Side-chain changes in a minibinder for a Flavobacteriaceae four helix bundle protein

The target is a four helix bundle protein from Flavobacteriaceae, or possibly one domain of it. The binding site is mostly helical and brings together residues from both ends of the chain.

Target sequence: MEYKELEVWKKSRILVNKLYEITKTFLKDELYGLTNQMRRSAISIPSNIAEGCGRRTSADTLQFLHISRGSLYELETQSYLALDQNYFEIKQHQILLAQILKCKKLLNGFINYYKNL

Starting binder, 78 residues: GEEELIEEARAYAADYEDWSPEDLEDLIRLMQQIQAIAQELRAEYLREAGLSGEERAAAEAQIAREDRLADLMLEELQ

This is the structural model for those sequences.
């Protein structure tokens, strides 16, 4: 199964890379706090897409896609919490949110495909 | 029948009417990739599942319906 070619996986990989780049500038004390949590949430997104692609049933696949979507919402929430602490420049936050939106759209499209069949 | 599937595909596509051309292109590519994966998995299932004649006929009918609907959904998006 070629999950690495899926558009949603590619977009989520880009999201992870952007998050790591941005969080390098966060307060060093957050490395084991909010930065760690945001990076784990971000990594979970492509990881669960890939895991869903390895499952034999649509129900198992959807389960992992829903976990991936949950991590996407978790990351989005955490990004606003980081903004509240003034860790983001507003343009950096806007760039991250735009990539999150691209991932949301494609991930919901993936989920909806299975739901409509 | 065919008219019901066309109606279902149009209802599906309506959700994406306000998407940008770039986002829609990404969605279409994703759906084509998912469809190819699904076809391979279903073919493997039919080879391995040990279905009775009646069970196999039912599975093949459902697969044909899903394949036709997926094709129509892609057509309506394009």
């Amino acid at each position: 199964m070629e999950y690495k070619e899926l558009e949603v996986w590619k977009k989520s990989r880009i999201l992870v890379n952007k998050l790591y780049e941005i969080t390098k500038t966060f307060l060093k004390d957050e490395l084991y706090g909010l930065t760690n949590q945001m990076r784990r949430s971000a990594i979970s997104i492509p990881s669960n897409i890939a895991e869903g692609c390895g499952r034999r049933t649509s129900a198992d696949t959807l389960q992992f896609l829903h976990i991936s979507r949950g991590s996407l919402y978790e990351l989005e929430t955490q990004s606003y919490l980081a903004l509240d602490q003034n860790y983001f420049e507003i343009k950096q936050h806007q760039i991250l949110l735009a990539q999150i939106l691209k991932c949301k759209k494609l991930l919901n499209g993936f989920i909806n495909y299975y739901k409509n069949l | 029948g065919e008219e019901e599937l066309i109606e279902e595909a149009r209802a599906y596509a309506a959700d994406y009417e306000d998407w940008s051309p770039e986002d829609l292109e990404d969605l279409i590519r994703l759906m084509q990739q998912i469809q190819a994966i699904a076809q391979e998995l279903r073919a493997e299932y039919l080879r391995e599942a040990g279905l009775s004649g009646e069970e196999r006929a039912a599975a093949e009918a459902q697969i044909a319906r899903e394949d036709r609907l997926a094709d129509l959904m892609l057509e309506e998006l394009q």

The binder's second helix lies across target residues L6, V8, L106 and F110, while its first and third helices meet the target's end, from N112 to L117. All structures and binding effects described here are computed, not measured. Each variant is made from the working design, meaning the best so far, and compared with it.

Binder L27, in helix 2, only grazes target L106 and G109. Does L27A hurt binding? Yes, predicted binding suffers, and the starting design stays. The variant cannot be placed reliably on the target, so its contacts are unknown. Leucine may fill more useful space than its light contact suggests.

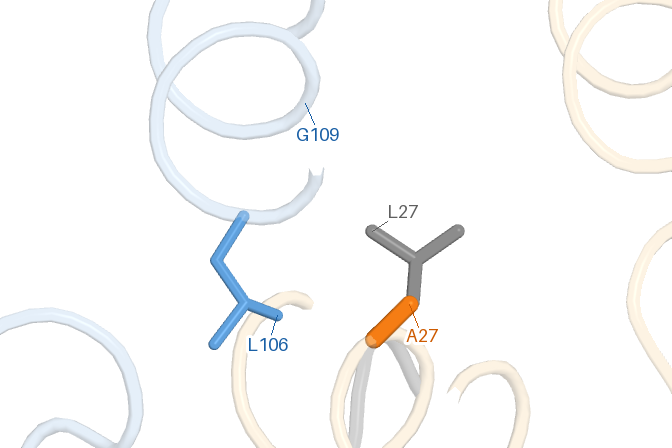
L27A beside target L106 and G109, with the old side chain gray, the new one orange and target residues blue. Dashes in these pictures mark polar contacts in a single prediction; a bond that most other predictions lack is treated as absent in the text.

Binder L30, in helix 2, rests against target L6, V8 and L106. Would L30I be a stronger or a weaker candidate? Weaker, by prediction, so it is set aside. No dependable bound arrangement emerges. Isoleucine is as large and as hydrophobic as leucine but branches nearer the backbone, which suggests that this patch is sensitive to shape.

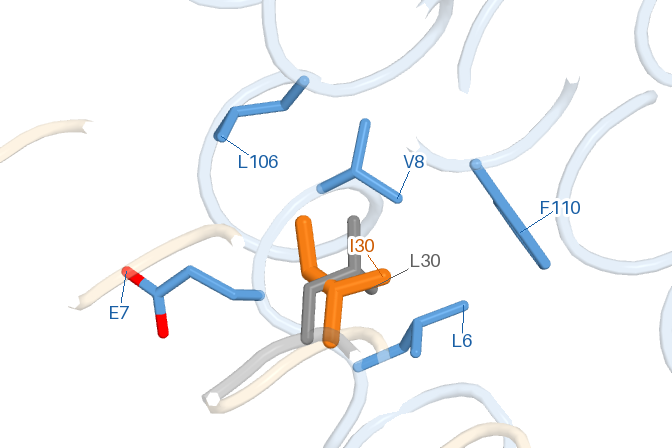
L30I with target L6, E7, V8, L106 and F110.

Binder A70, in helix 3, touches target Y113. How should A70T rank against the working design? Above it in predicted binding, so the change is carried forward. Threonine still sits against Y113 and adds a hydrogen bond to it. Its methyl and hydroxyl groups probably suit a tyrosine, itself part nonpolar and part polar, while adding little bulk.

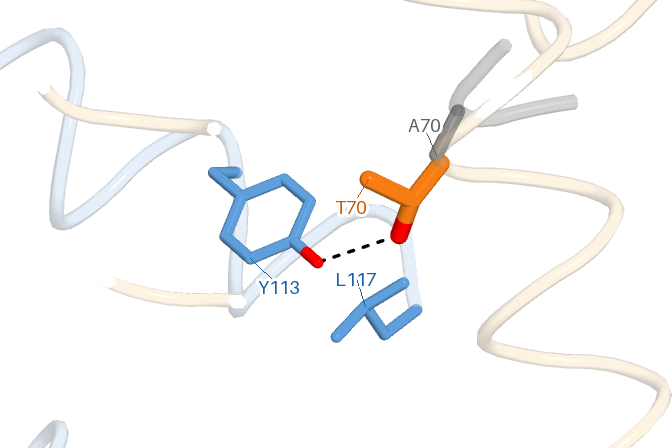
A70T with target Y113 and L117.

Binder T70 now lies against target Y113 and hydrogen bonds to it. Would T70N compromise the binder's hold? Yes, the modelled hold is far weaker, and T70 stays. Asparagine keeps both kinds of contact with Y113, and binder E22 gains a salt bridge to target K102, so the contacts do not explain the loss. A hydrogen bond alone is apparently not enough here.

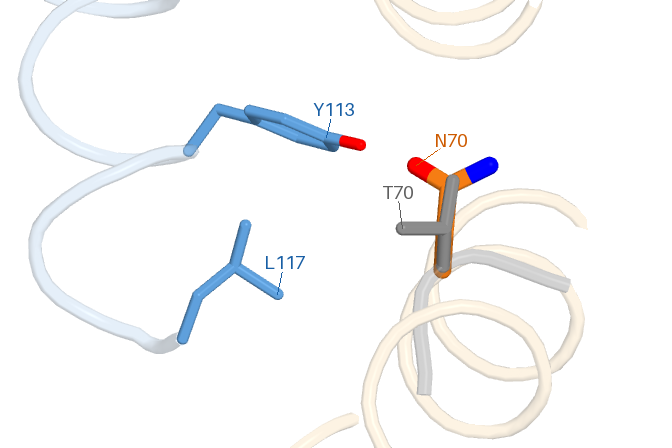
T70N with target Y113 and L117.

Binder I37, in helix 2, contacts target M1 and L6. Is I37H likely to strengthen binding? No, it is predicted to be about neutral, and I37 remains. Histidine keeps touching M1, leaves L6 and hydrogen bonds to the backbone of target M1 and C53. The polar gains may simply offset the lost hydrophobic contact.

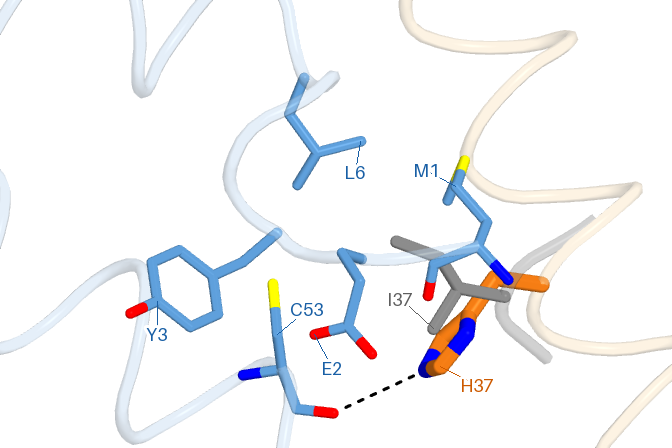
I37H with target M1, E2, Y3, L6 and C53.

In the working design, binder L27 lies against target G109. How does L27D alter the interaction? The computed interaction is greatly diminished, and L27 is kept. The variant has no trustworthy placement on the target. Glycine leaves a bare spot on a helix that a nonpolar side chain can cover, whereas aspartate would probably have to shed water there with nothing to balance its charge.

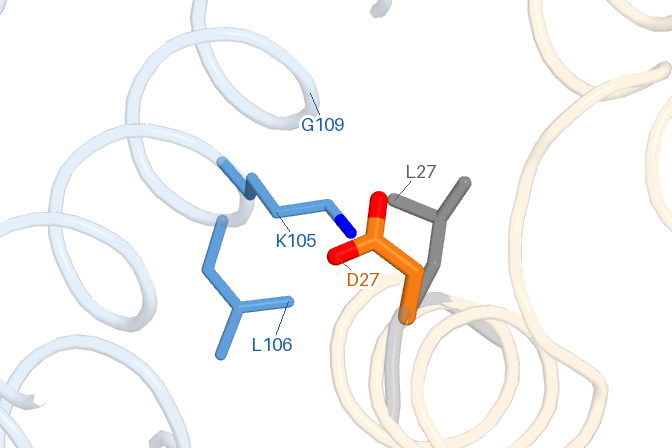
L27D laid onto the earlier design's pose, with target K105, L106 and G109.

Binder R29, in helix 2, runs along target E7 and forms a salt bridge with it. Does R29L hurt binding? No, the predicted effect is essentially neutral, and the working design keeps R29. Leucine still touches E7 but cannot pair with its charge. The salt bridge seems to add little, as is common where water competes for charged groups.

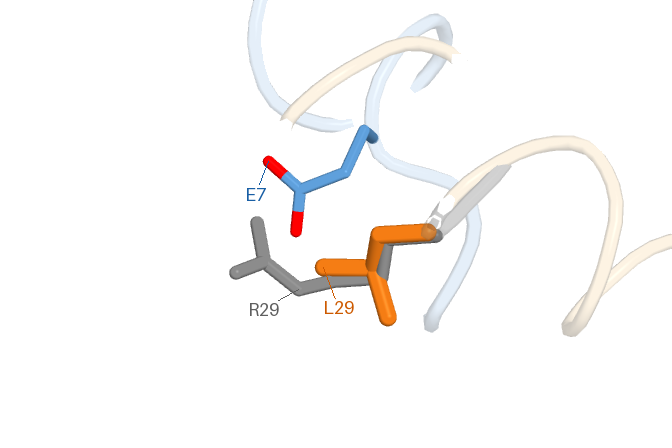
R29L with target E7.

Binder I34, in helix 2, meets the aromatic target residues F110, Y113 and Y114. Would I34F be a stronger or a weaker candidate? Neither, as predicted binding is about equivalent, so I34 stays. Phenylalanine keeps F110 and Y114, leaves Y113 and reaches target L6, C53 and T61. Elsewhere, binder Y12 trades contact with target N116 for a hydrogen bond to the backbone of target G109, while binder Y16 and L27 gain contact with target G109 and L106, respectively. A wider spread of contacts need not mean a better fit.

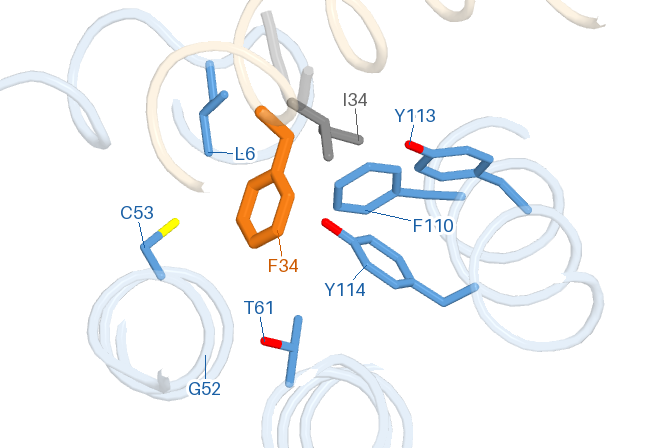
I34F with target L6, C53, T61, F110, Y113 and Y114.

Binder T70 offers target Y113 both close contact and a hydrogen bond. How should T70L rank against the working design? Far below it in predicted binding, so it is dropped. Leucine touches Y113 without the hydrogen bond. Binder M31 and M73 lose contact with Y113, and binder Y12 with target N116, suggesting that the larger side chain disturbs the fit of its neighbours.

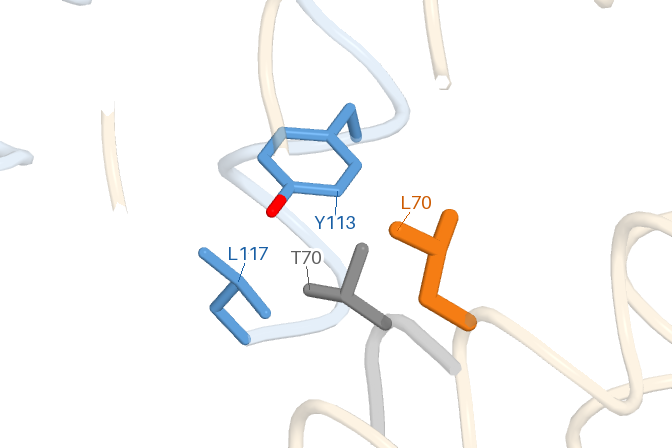
T70L with target Y113 and L117.

Would T70W, replacing the same threonine bonded to target Y113, compromise the binder's hold? Yes, the prediction is a severe loss, and T70 remains. No bound arrangement is certain enough to inspect. The likeliest reading is that tryptophan's double ring cannot fit in a space that suits threonine.

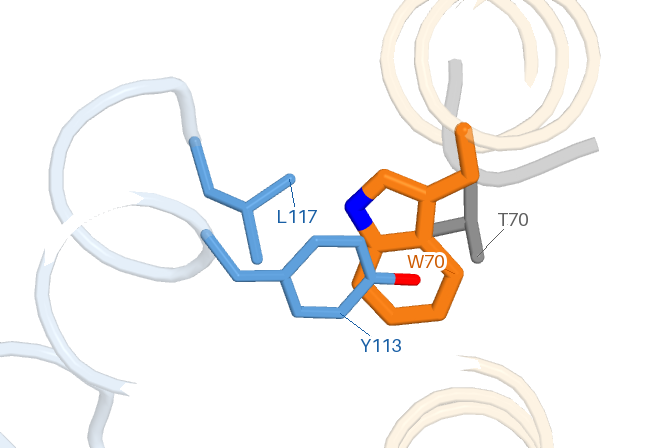
T70W with target Y113 and L117.

Binder M73, a turn further along helix 3, also leans on target Y113. Is M73T likely to strengthen binding? No, it is expected to weaken it greatly, and M73 is kept. Threonine makes no lasting contact with the target. Methionine's long, flexible side chain probably spans a gap that a short, branched one cannot.

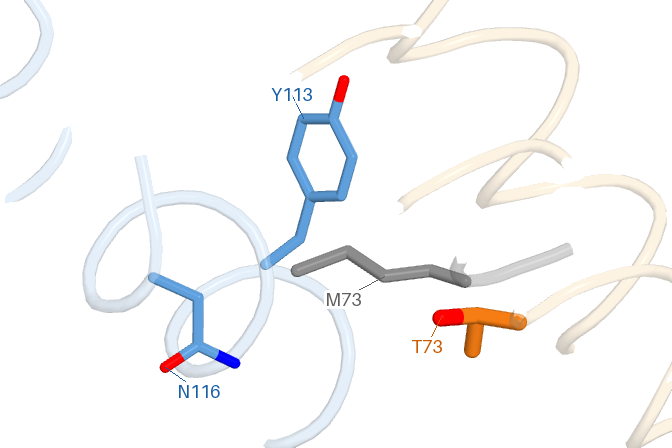
M73T with target Y113 and N116.

Binder L30 still rests on target L6, V8 and L106. How does L30I alter the interaction now that T70 is present? The computed interaction is diminished, and L30 stays. Isoleucine keeps V8 and L106 but touches target E7 in place of L6. Binder D26 loses its salt bridge to target K11, binder D23 and D26 pair with target K102, and binder R29 no longer lies along E7. The different branching seems to shift how helix 2 sits.

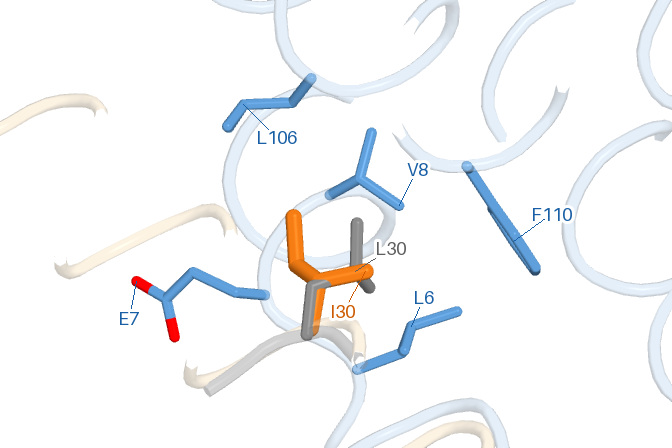
L30I with target L6, E7, V8, L106 and F110.

Binder T70 presents a hydroxyl to target Y113 as it lies against it. Does T70I hurt binding? Yes, predicted binding suffers, and threonine is retained. Isoleucine touches target Y113 and L117, but the hydrogen bond is gone and binder M73 loses contact with Y113. Sharing threonine's branching may be why it costs less than asparagine, leucine or tryptophan.

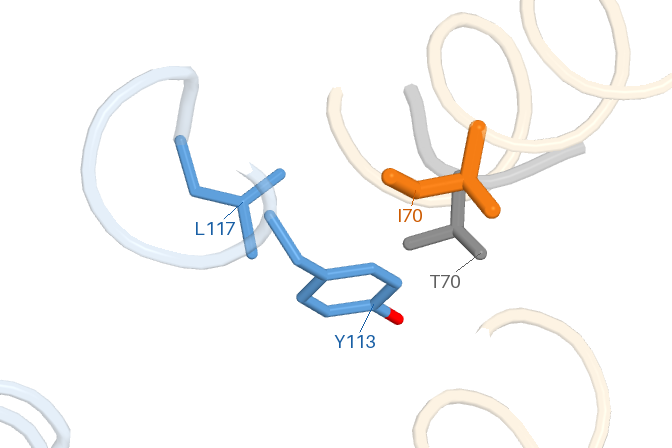
T70I with target Y113 and L117.

Binder M31 reaches target Y113 from helix 2. Would M31I be a stronger or a weaker candidate? Stronger, by prediction, and it joins the working design. Isoleucine keeps the Y113 contact, while binder Y12 gains a hydrogen bond to the backbone of target G109 and binder Y16 settles against that glycine. The shorter, stiffer side chain may let helix 1 sit closer to the target.

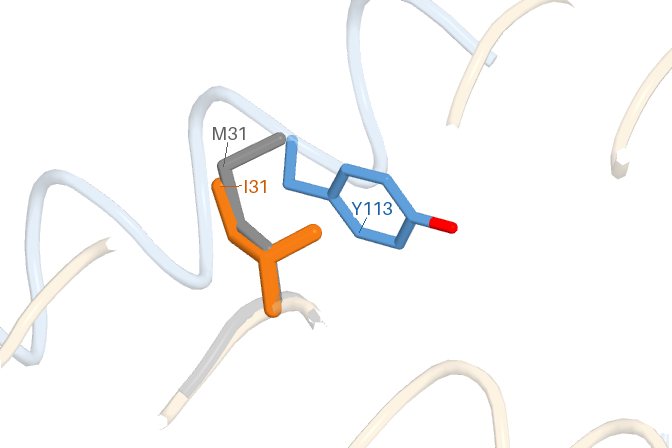
M31I with target Y113.

Binder Y12, in helix 1, hydrogen bonds to the backbone of target G109 and lies against target N112, Y113 and N116. How should Y12F rank against the working design? Above it in predicted binding, so F12 is carried forward. Phenylalanine keeps the contacts with N112, Y113 and N116 but lacks the hydrogen bond, and binder Y16 loses touch with G109. These contacts do not explain the gain, though the hydroxyl may have cost more to remove from water than its bond repaid.

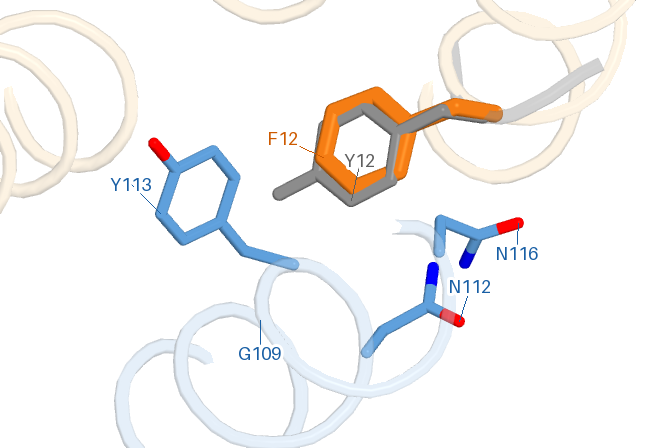
Y12F with target G109, N112, Y113 and N116.

Binder A36, in helix 2, touches target M1. Would A36R compromise the binder's hold? That is unlikely, as the modelled hold stays about the same, and A36 remains. Arginine loses the M1 contact and only brushes target E5. Despite their opposite charges no salt bridge forms, perhaps because the long side chain lies mostly in water.

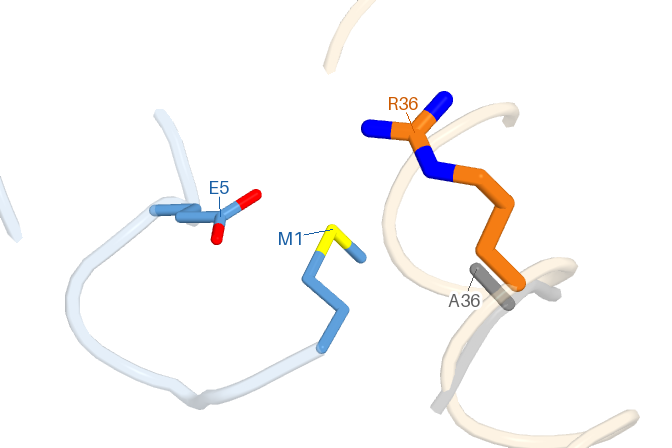
A36R with target M1 and E5.

Binder I34 still sits among target F110, Y113 and Y114. Is I34A likely to strengthen binding? Yes, that is the prediction, and the working design takes A34. Alanine touches only F110, but binder Y16, L27 and L30 gain contact with target G109, L106 and F110, respectively. Removing isoleucine may let the surrounding residues settle closer. Since the larger phenylalanine is tolerated in an earlier working design, size alone is unlikely to be the explanation.

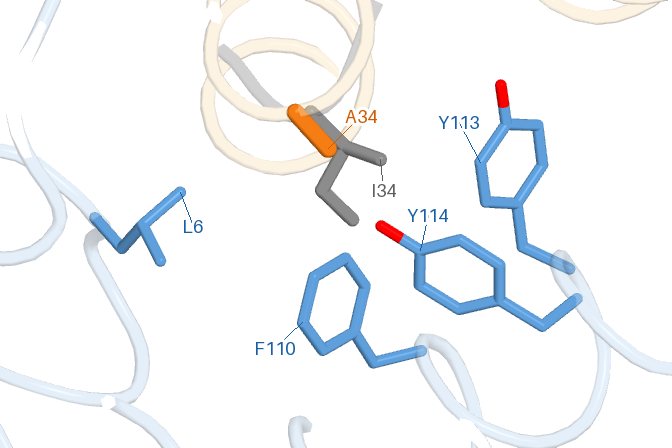
I34A with target L6, F110, Y113 and Y114.

Binder R29 lies along target E7 and pairs with its charge. How does R29K alter the interaction? It leaves the computed interaction essentially unaltered, and R29 stays. Lysine preserves both the contact and the salt bridge, while coming near the like charge of target K10. Together with R29L, this suggests a tolerant position.

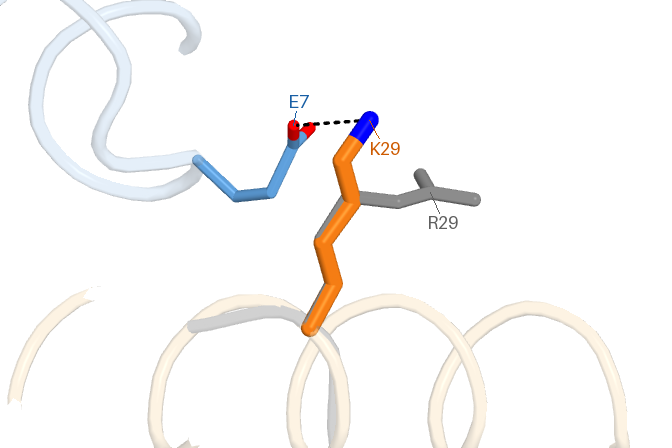
R29K with target E7.

Binder L30 now nestles among target L6, V8, L106 and F110. Does L30Y hurt binding? Yes, predicted binding suffers greatly, and L30 is kept. Tyrosine retains only V8 and F110. Binder Y16 gains contact with target N112 and a hydrogen bond to the backbone of target G109, and binder W19 reaches L106, but binder D26 and L27 no longer rest on target K11 and L106, respectively. The long ring with its polar tip probably fits this hydrophobic hollow poorly and displaces its neighbours.

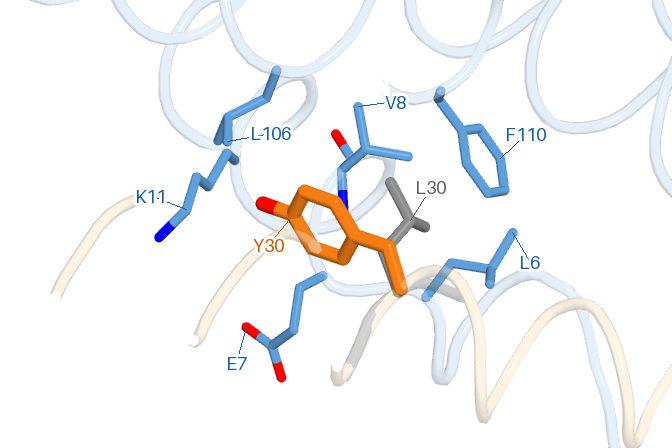
L30Y with target L6, E7, V8, K11, L106 and F110.

The best design overall carries Y12F/M31I/I34A/A70T. It ranks far above the start in predicted binding, and its interface is modelled with confidence.

Final sequence: GEEELIEEARAFAADYEDWSPEDLEDLIRLIQQAQAIAQELRAEYLREAGLSGEERAAAEAQIAREDRLTDLMLEELQ

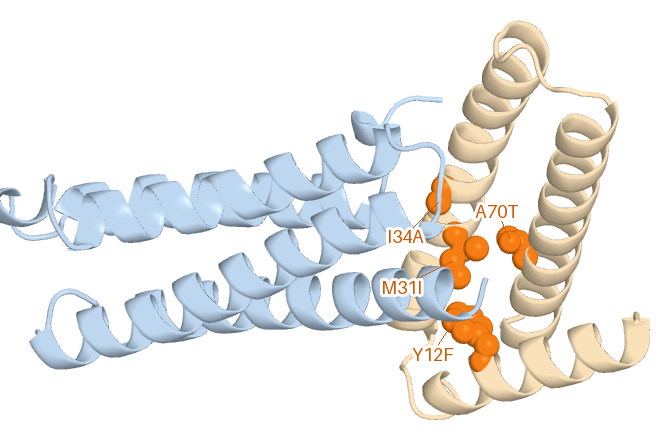
The whole final complex, with the target pale blue, the binder pale orange and side chains that differ from the start as orange spheres.

The predictions favor a binder that fits closely around target Y113 and the hydrophobic patch of L6, V8, L106 and F110. On the patch, they favor leucine at binder position 30, another leucine at 27 to cover target L106 and G109, and alanine at 34. Around Y113, they favor phenylalanine at binder position 12, isoleucine at 31, the reach of methionine at 73 and a compact, hydrogen-bonding threonine at 70. Polar contacts border these areas, including salt bridges from binder D23 and D26 to target K105 and K11, respectively, though no variant changes those binder residues. Binder positions 29, 36 and 37 accept the changes tried with little predicted effect.

The predictions count against alanine or aspartate at binder position 27, isoleucine or tyrosine at 30, a short threonine at 73, and every larger replacement tried for T70. On this target they appear to reward side chains that let their neighbours sit well, more than side chains that merely add contacts of their own.